Target, a bacterial response regulator: MSEQPIDQPNDPSLKQPISIVLIEDNPTDAELTIRALRRGRIGNNIQLLQDGAEALDFLFCRGEYTHRSMRNQPKVILLDLKLPRVSGLEVLRELKSDPRTQMIQLWC

Starting nanobody: QVQLVESGGGLVQAGGSLRLSCGASGTDQPVVQAGWYRQASGKQRELVASINDDGLTVYADSVKGRFTISRDNAKNTVYLQMNSLKPEDTAVYYCKAHIRSRGIYIDYWGQGTQVTVSS

In silico complex, binder last:
């Protein structure tokens, strides 16, 4: 089977979509998780968010992310429940309570 | 190791101007999106301005018309021009930059630079 390049952009005005959002404040845990994802060939574009408040801004297109579209969501969210400022439980509650995000596959 | 280095803060009289700079070192990868946040004593950190790689900007209402964010991609540097400064602008200003390396988008924070606006 020939390999096809992953993430070939067809339109230079469009960025590669984020396939995985990783919400993890510990850089060592984040690196271990990213290595595991790459070993399993899961997702080419990973958004690391190290803060629950920033994660909500990103996923709900707020703050500096207001130019994102709610239609351009990741396939999977990997969520560490122990986050500074905005806890992982609050992120989880927000994601599950909104119909625009509640169907995204979420792994804790 | 990526580091964001802020400069340009200081003491200035009300009505004055300052220009903050934020340079990214420890990487040859471009800054994808960047912004400035500020935190006044006893308050939560707030977004001041951001700019993405398409040049689209976001500004806090309190700074619109007075502050201008810009970037120099060749130098991997982001600037905040602050005009008509008010005592209410007194805060520690933090640079934040979003850098993509090997398919991973990571946000980095600077150490902060103090801006003090005297009346």
């Amino acid at each position: 089977m020939s390999e096809q390049p992953i993430d070939q952009p067809n339109d230079p005005s469009l960025k590669q979509p984020i396939s995985i959002v990783l919400i993890e404040d510990n850089p060592t845990d984040a690196e271990l998780t990213i290595r595991a994802l790459r070993r399993g060939r899961i997702g080419n574009n990973i958004q690391l968010l190290q803060d629950g408040a920033e994660a909500l801004d990103f996923l709900f297109c707020r703050g500096e992310y207001t130019h994102r579209s709610m239609r351009n969501q990741p396939k999977v969210i990997l969520l560490d429940l122990k986050l500074p400022r905005v806890s992982g439980l609050e992120v989880l509650r927000e994601l599950k309570s909104d119909p625009r995000t509640q169907m995204i596959q979420l792994w804790c | 190791q990526v580091q964001l280095v802020e400069s340009g803060g200081g003491l200035v009289q009300a009505g004055g101007s300052l220009r903050l700079s934020c340079g990214a070192s420890g990487t040859d990868q471009p800054v994808v999106q960047a912004g400035w946040y500020r935190q006044a004593s006893g308050k939560q950190r707030e977004l001041v301005a951001s700019i993405n790689d398409d040049g689209l900007t976001v500004y806090a209402d309190s700074v619109k018309g007075r502050f201008t964010i810009s970037r120099d991609n060749a130098k991997n540097t982001v600037y905040l021009q602050m005009n008509s400064l008010k005592p209410e602008d007194t805060a520690v200003y933090y640079c934040k930059a979003h850098i993509r390396s090997r398919g991973i988008y990571i946000d980095y924070w600077g150490q902060g630079t103090q801006v003090t606006v005297s009346s």

The site spans the target's strand from N45 to L48, a helix carrying E31, I34 and R38, and an acidic patch formed by E54 and loop residue E64. The binder's CDR3 loop pairs with the strand, while CDR1, CDR2 and framework residues gather around the E64 loop. Numbering is sequential along each chain, with no antibody scheme.

All structures and binding effects here are computed predictions, not measurements. Each mutant is compared with the reference, the best design so far.

## Mutant 1

Problem: Verdict on Q33I+R102D+Y105R?

Solution: Predicted to be very detrimental, with no reliable pose. In the starting binder, Q33 hydrogen-bonds to target E64, R102's backbone bonds to target R38, and Y105 lies against the strand. Isoleucine cannot make Q33's side-chain bonds, but no substitution can be blamed individually.

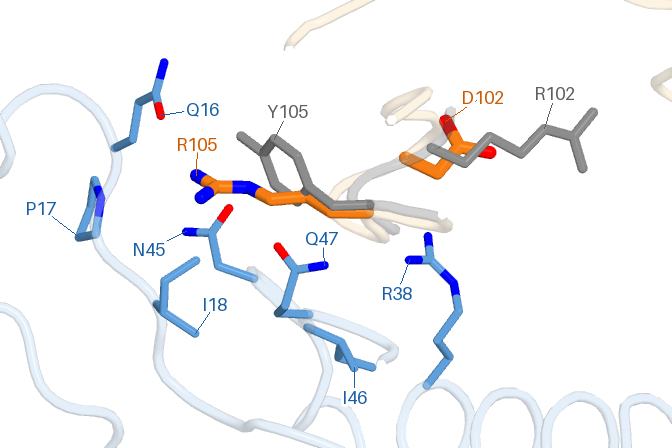
Y105R and R102D near target I18, R38 and Q47, with old side chains gray, new ones orange and target residues blue. The close-ups each come from a single predicted structure, whose polar contacts are dashed; the text counts only contacts that most of the models share.

## Mutant 2

Problem: Which way does affinity move with I104V?

Solution: Upward, in the prediction. Isoleucine packs against target I34 and R38, whereas valine contacts I34 and I46. Binder G103 also gains a backbone bond to target N45, suggesting that the smaller side chain lets CDR3 settle against the strand. This becomes the reference.

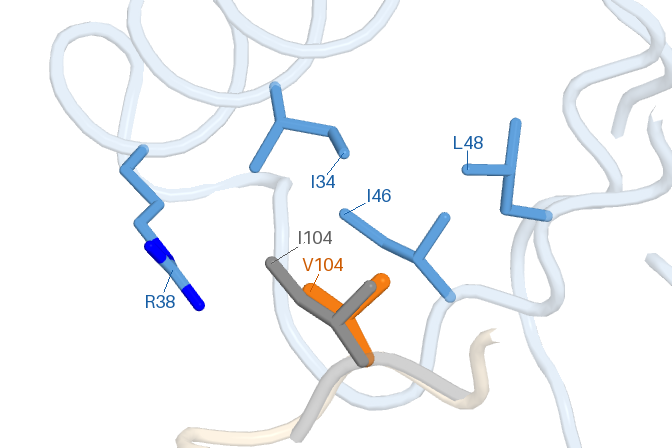
I104V beside target I34, R38 and I46.

## Mutant 3

Problem: Does D54G+R100Y weaken or strengthen the grip?

Solution: Neither; the modelled grip is essentially unchanged. Binder position 54, in CDR2, gives up a salt bridge to target K15. In CDR3, Y100 keeps arginine's hydrogen bond to target N45 and adds packing against Q16. Loss and gain may cancel, and the reference stays.

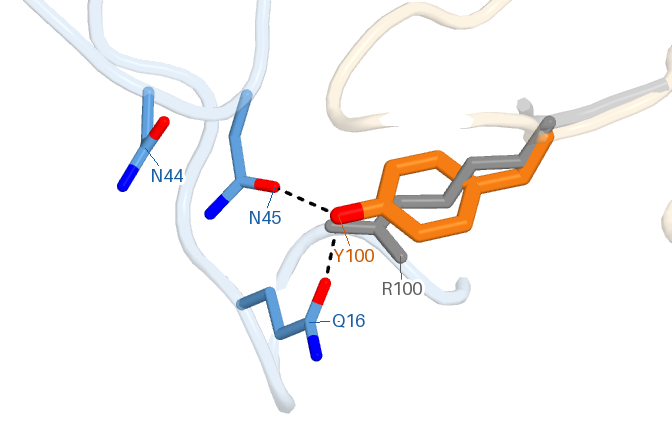
R100Y near target Q16 and N45.

## Mutant 4

Problem: What is the verdict on D53N+I106R?

Solution: Beneficial, as computed. Binder position 53 goes from grazing target K15 to having no steady partner. R106 keeps isoleucine's packing against target L48 and adds a salt bridge to E31. Arginine's long stem and charged tip plausibly suit this pair, though the pose also shifts and neither substitution is tested alone. Both join the reference.

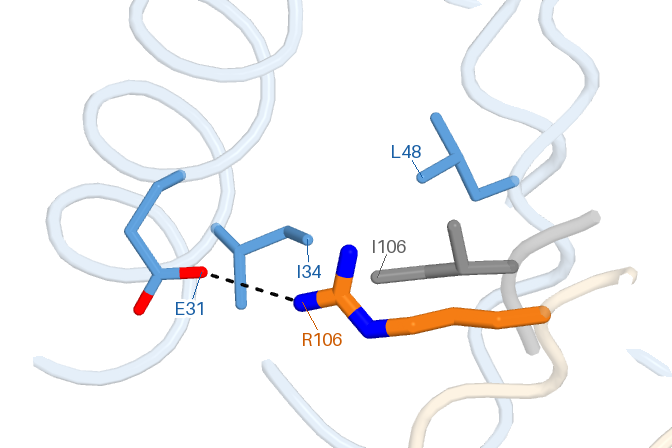
I106R with target E31 and L48.

## Mutant 5

Problem: Where does Y105P take the affinity?

Solution: Sharply downward in the model, leaving no dependable pose. The backbone of binder Y105 pairs with target I46 and L48. Proline lacks an amide hydrogen and restricts the backbone, so it probably breaks that pairing.

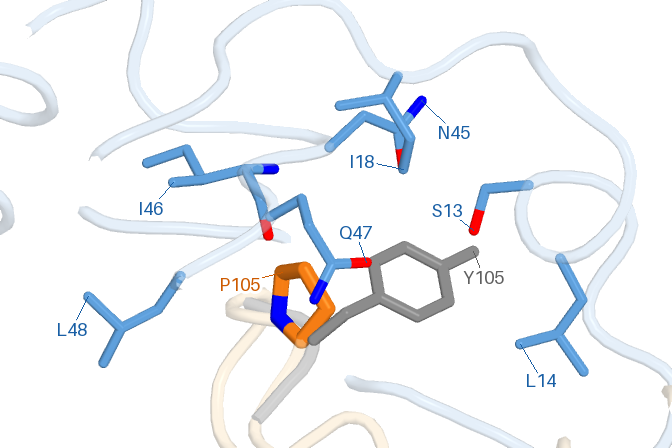
Y105P laid onto the reference pose, beside target I46, Q47 and L48.

## Mutant 6

Problem: Does V104L+Y105R tighten or loosen the hold?

Solution: It loosens the predicted hold. L104 still contacts target I34 and I46. R105 preserves the strand pairing and packing, and bonds to the backbone of target L14 instead of S13. However, the pose shifts and binder R106 loses its bridge to target E31, a likely cost.

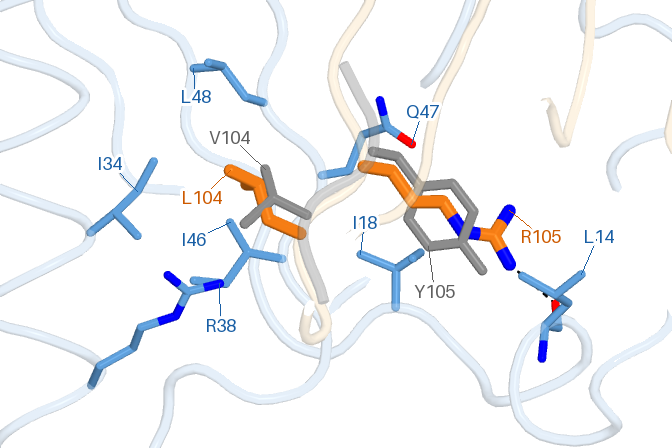
V104L and Y105R near target L14, I34 and I46.

## Mutant 7

Problem: Verdict on T57Y+Y105K?

Solution: Strongly detrimental by prediction, without a trustworthy pose. Binder T57, in CDR2, makes a backbone bond to target H67, and Y105 pairs with the strand. Both new residues could retain those backbone bonds, so the contacts leave the cause open.

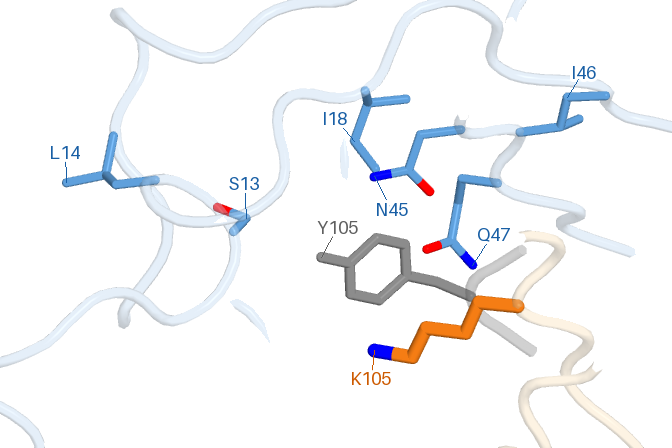
Y105K near target I18, I46 and Q47.

## Mutant 8

Problem: Which way does H98L move the affinity?

Solution: Far downward in the calculation, with no convincing pose. Binder H98, in CDR3, rests against target Y65 and hydrogen-bonds to target Q47 in the starting design. A flat, polar ring seems to suit this spot better than a branched hydrocarbon.

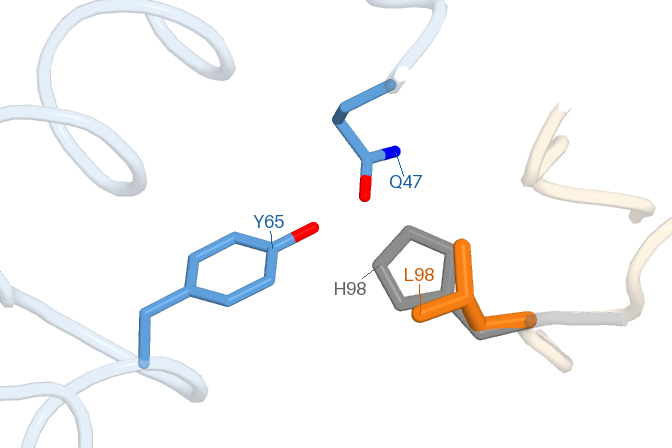
H98L laid onto the reference pose, near target Q47 and Y65.

## Mutant 9

Problem: Is the grip stronger or weaker with L56E+V104L+Y105R?

Solution: Predicted to be much weaker, and the pose is uncertain. This is mutant 6 plus a CDR2 substitution at L56, which packs against target H67. The steeper fall suggests that glutamate's charge is unwelcome beside this loop, which already carries E64.

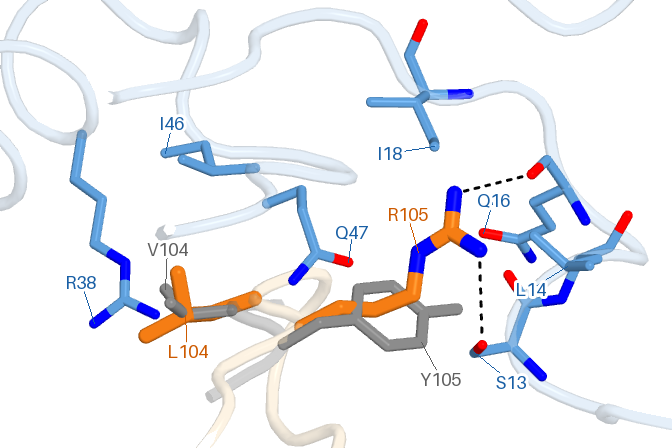
V104L and Y105R near target I18, R38 and I46.

## Mutant 10

Problem: And the verdict on K96P+S101N+Y105P?

Solution: Very detrimental in the model, which finds no reliable pose. Binder K96 forms salt bridges with target E54 and E64, while S101 only brushes target R38. Proline removes K96's charge, but Y105P is damaging even alone, so this says little about the other substitutions.

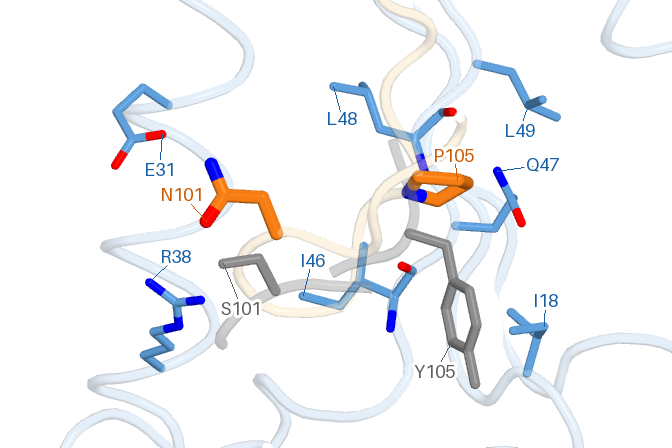
Y105P and S101N laid onto the reference pose, near target R38, I46 and L48.

## Mutant 11

Problem: Where does affinity go with V104L alone?

Solution: Steeply downward, as predicted. Leucine touches target I34 and I46 just as valine does, yet the pose shifts and binder R106 parts from target E31. The longer side chain probably displaces CDR3. This also suggests that V104L explains the loss in mutant 6.

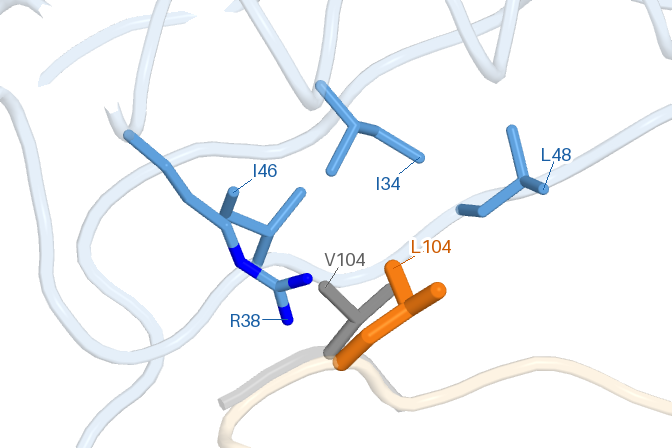
V104L beside target I34 and I46.

## Mutant 12

Problem: Does Q33I+H98N+R106Q weaken or strengthen the grip?

Solution: It greatly weakens the computed grip. I33 loses the hydrogen bonds to target E64, N98 no longer packs against target Y65, and Q106 keeps target L48 but loses the E31 bridge. The pose shifts, and any of these losses could contribute.

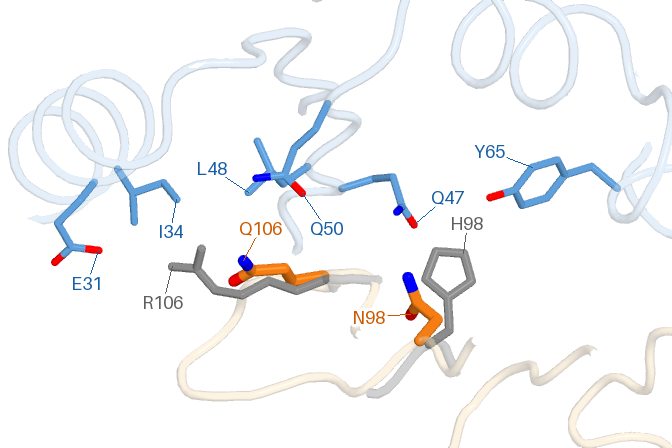
R106Q and H98N near target E31, L48 and Y65.

## Mutant 13

Problem: Verdict on Q29K+P30W?

Solution: Predicted to be highly detrimental. Neither original CDR1 residue has a steady target contact. K29 still has none, while W30 packs against target P9. Meanwhile, binder Q33 and S50 lose contacts with target E64, so reshaping CDR1 may disturb more valuable interactions nearby.

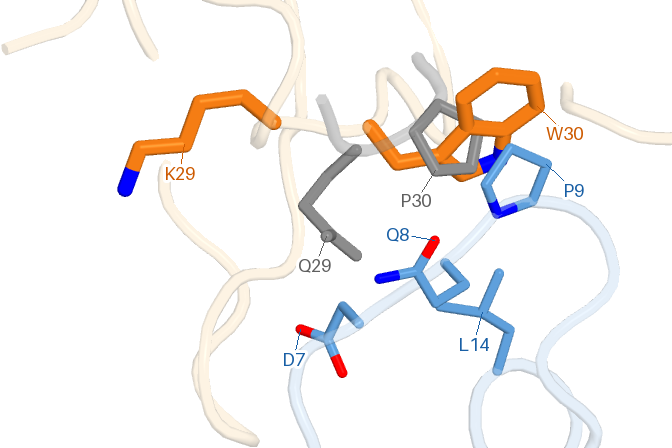
Q29K and P30W near target Q8 and P9.

## Mutant 14

Problem: Which direction does affinity take with K96Y+S101L?

Solution: Far downward in the model, with no credible pose. Tyrosine cannot replace binder K96's salt bridges to target E54 and E64. Since S101 merely grazes target R38, the missing charge is the likelier cause, though it is not isolated.

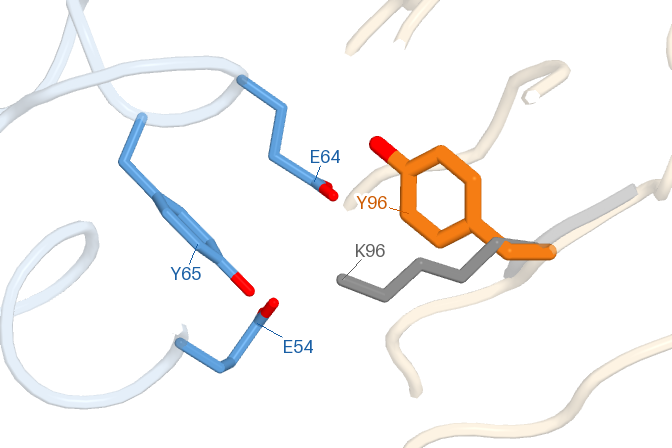
K96Y laid onto the reference pose, near target E54 and E64.

## Mutant 15

Problem: Does R102D+Y105R+D107S tighten or loosen the hold?

Solution: It tightens the predicted hold. D102 keeps the backbone bond to target R38 without arginine's like charge, and S107 removes a negative charge near target E54. R105 sheds tyrosine's packing but retains the backbone pairing with target I46 and L48.

Reduced repulsion is a plausible explanation, though credit belongs to the set. R102D and Y105R also appear in mutant 1, so context matters. All three enter the reference.

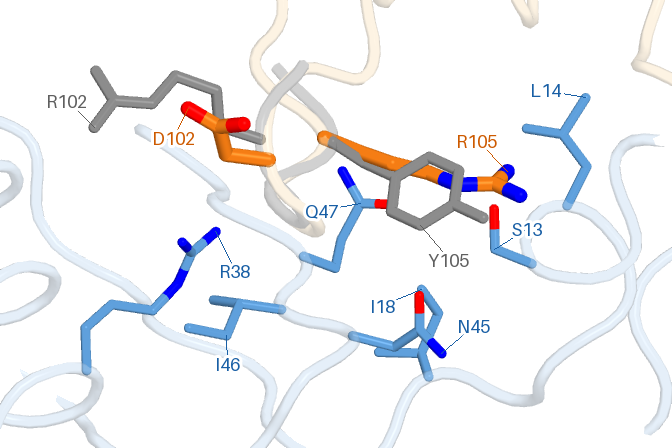
R102D and Y105R near target R38, I46 and Q47.

## Mutant 16

Problem: What is the verdict on R105G+R106N?

Solution: Detrimental, by prediction. G105 maintains the strand pairing. N106 still contacts target L48 but trades the E31 salt bridge for a hydrogen bond to Q50. That trade may be unfavorable, and glycine's flexibility could add to the cost.

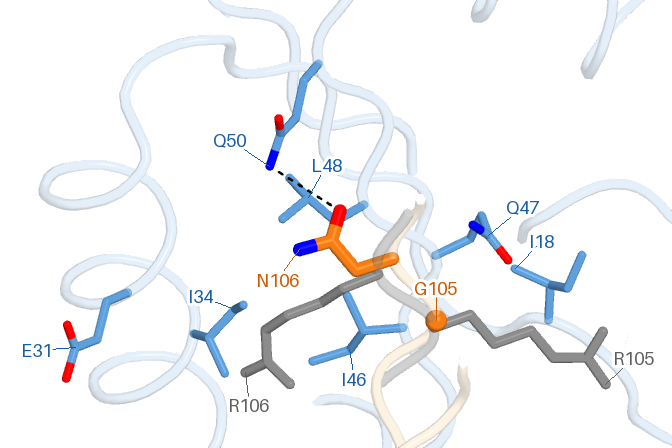
R105G and R106N near target E31, L48 and Q50.

## Mutant 17

Problem: Which way does affinity move with P30L+R100Y?

Solution: Nowhere much, as modelled. Binder position 30 loses a faint contact with target Q8, and Y100 gives up arginine's hydrogen bonds to target S13 and N45. The pose shifts, and new packing against target E64 and Q47 may compensate. The reference stays.

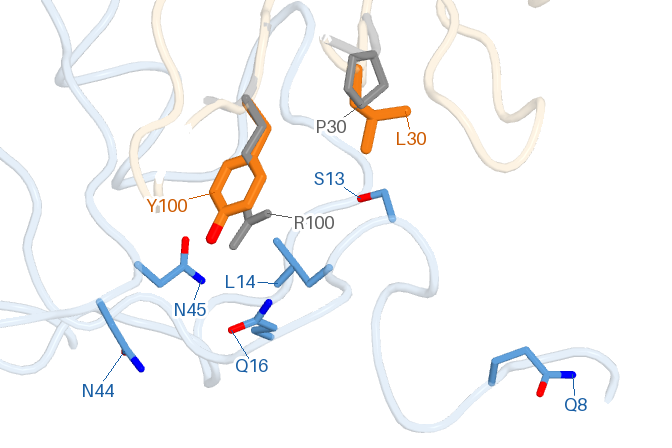
P30L and R100Y near target Q8, S13 and N45.

## Mutant 18

Problem: Is the grip stronger or weaker with V32Y+Q33Y+H98A?

Solution: Much weaker in the prediction. Y32 gains packing against target L14, but Y33 loses the bond to target E64's side chain while keeping the one to its backbone. A98 abandons histidine's bonds to target E64 and Y65. Added aromatic packing apparently cannot replace this polar network.

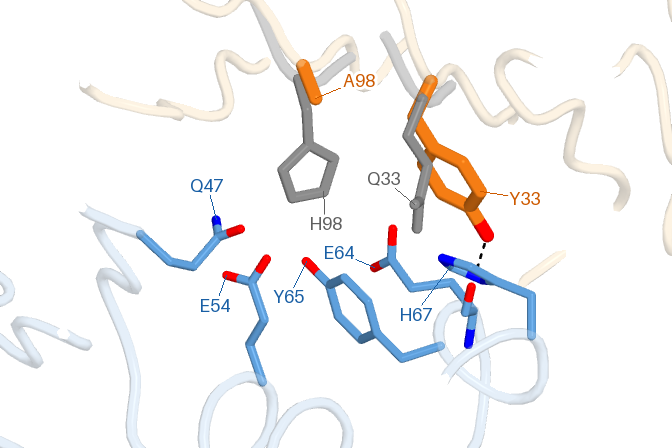
Q33Y and H98A near target E64 and Y65.

## Mutant 19

Problem: Verdict on V104Y?

Solution: Computed to be detrimental. Tyrosine still packs against target I34 and I46, and binder D102 gains a salt bridge to target R38. But binder R106 loses target E31, and R100 loses its bond to target N45. As with leucine, extra bulk seems to unsettle neighboring residues.

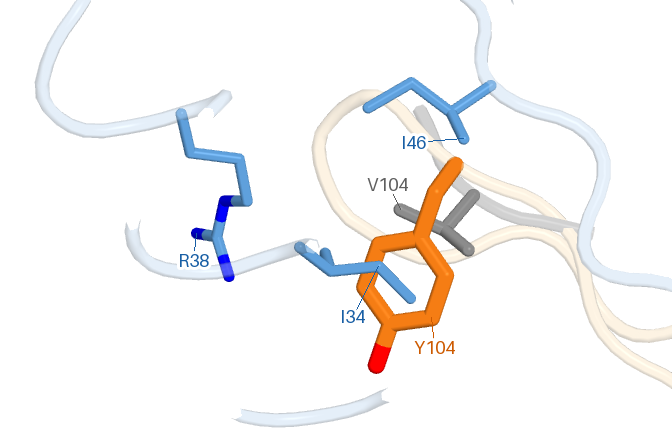
V104Y beside target I34, R38 and I46.

## What the target wants

The best design is mutant 15, carrying D53N+R102D+I104V+Y105R+I106R+D107S. It is predicted to bind far better than the start, with a confidently modelled interface.

Final sequence: QVQLVESGGGLVQAGGSLRLSCGASGTDQPVVQAGWYRQASGKQRELVASINNDGLTVYADSVKGRFTISRDNAKNTVYLQMNSLKPEDTAVYYCKAHIRSDGVRRSYWGQGTQVTVSS

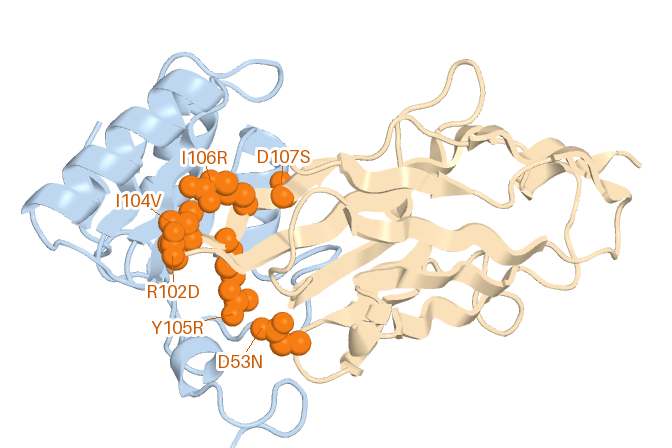
The final complex, with the target pale blue, the binder pale orange and side chains that differ from the start as orange spheres.

The predictions favor a CDR3 whose backbone, at binder positions 103 and 105, pairs with target I46 and L48. Position 105 can hold tyrosine or arginine, but proline should be avoided. At 104, compact valine does better against target I34 and I46 than isoleucine, leucine or tyrosine.

They also favor complementary charges: binder R106 reaching target E31 across L48, and binder K96 between target E54 and E64. The best design drops the like charges that binder positions 102 and 107 place near target R38 and E54.

Around the target's E64 loop, the models prefer the binder's polar Q33 and H98, with hydrophobic L56 against target H67. Position 100 appears more forgiving. Avoid bulky additions that gain peripheral packing while disturbing the E64 network or the E31 salt bridge.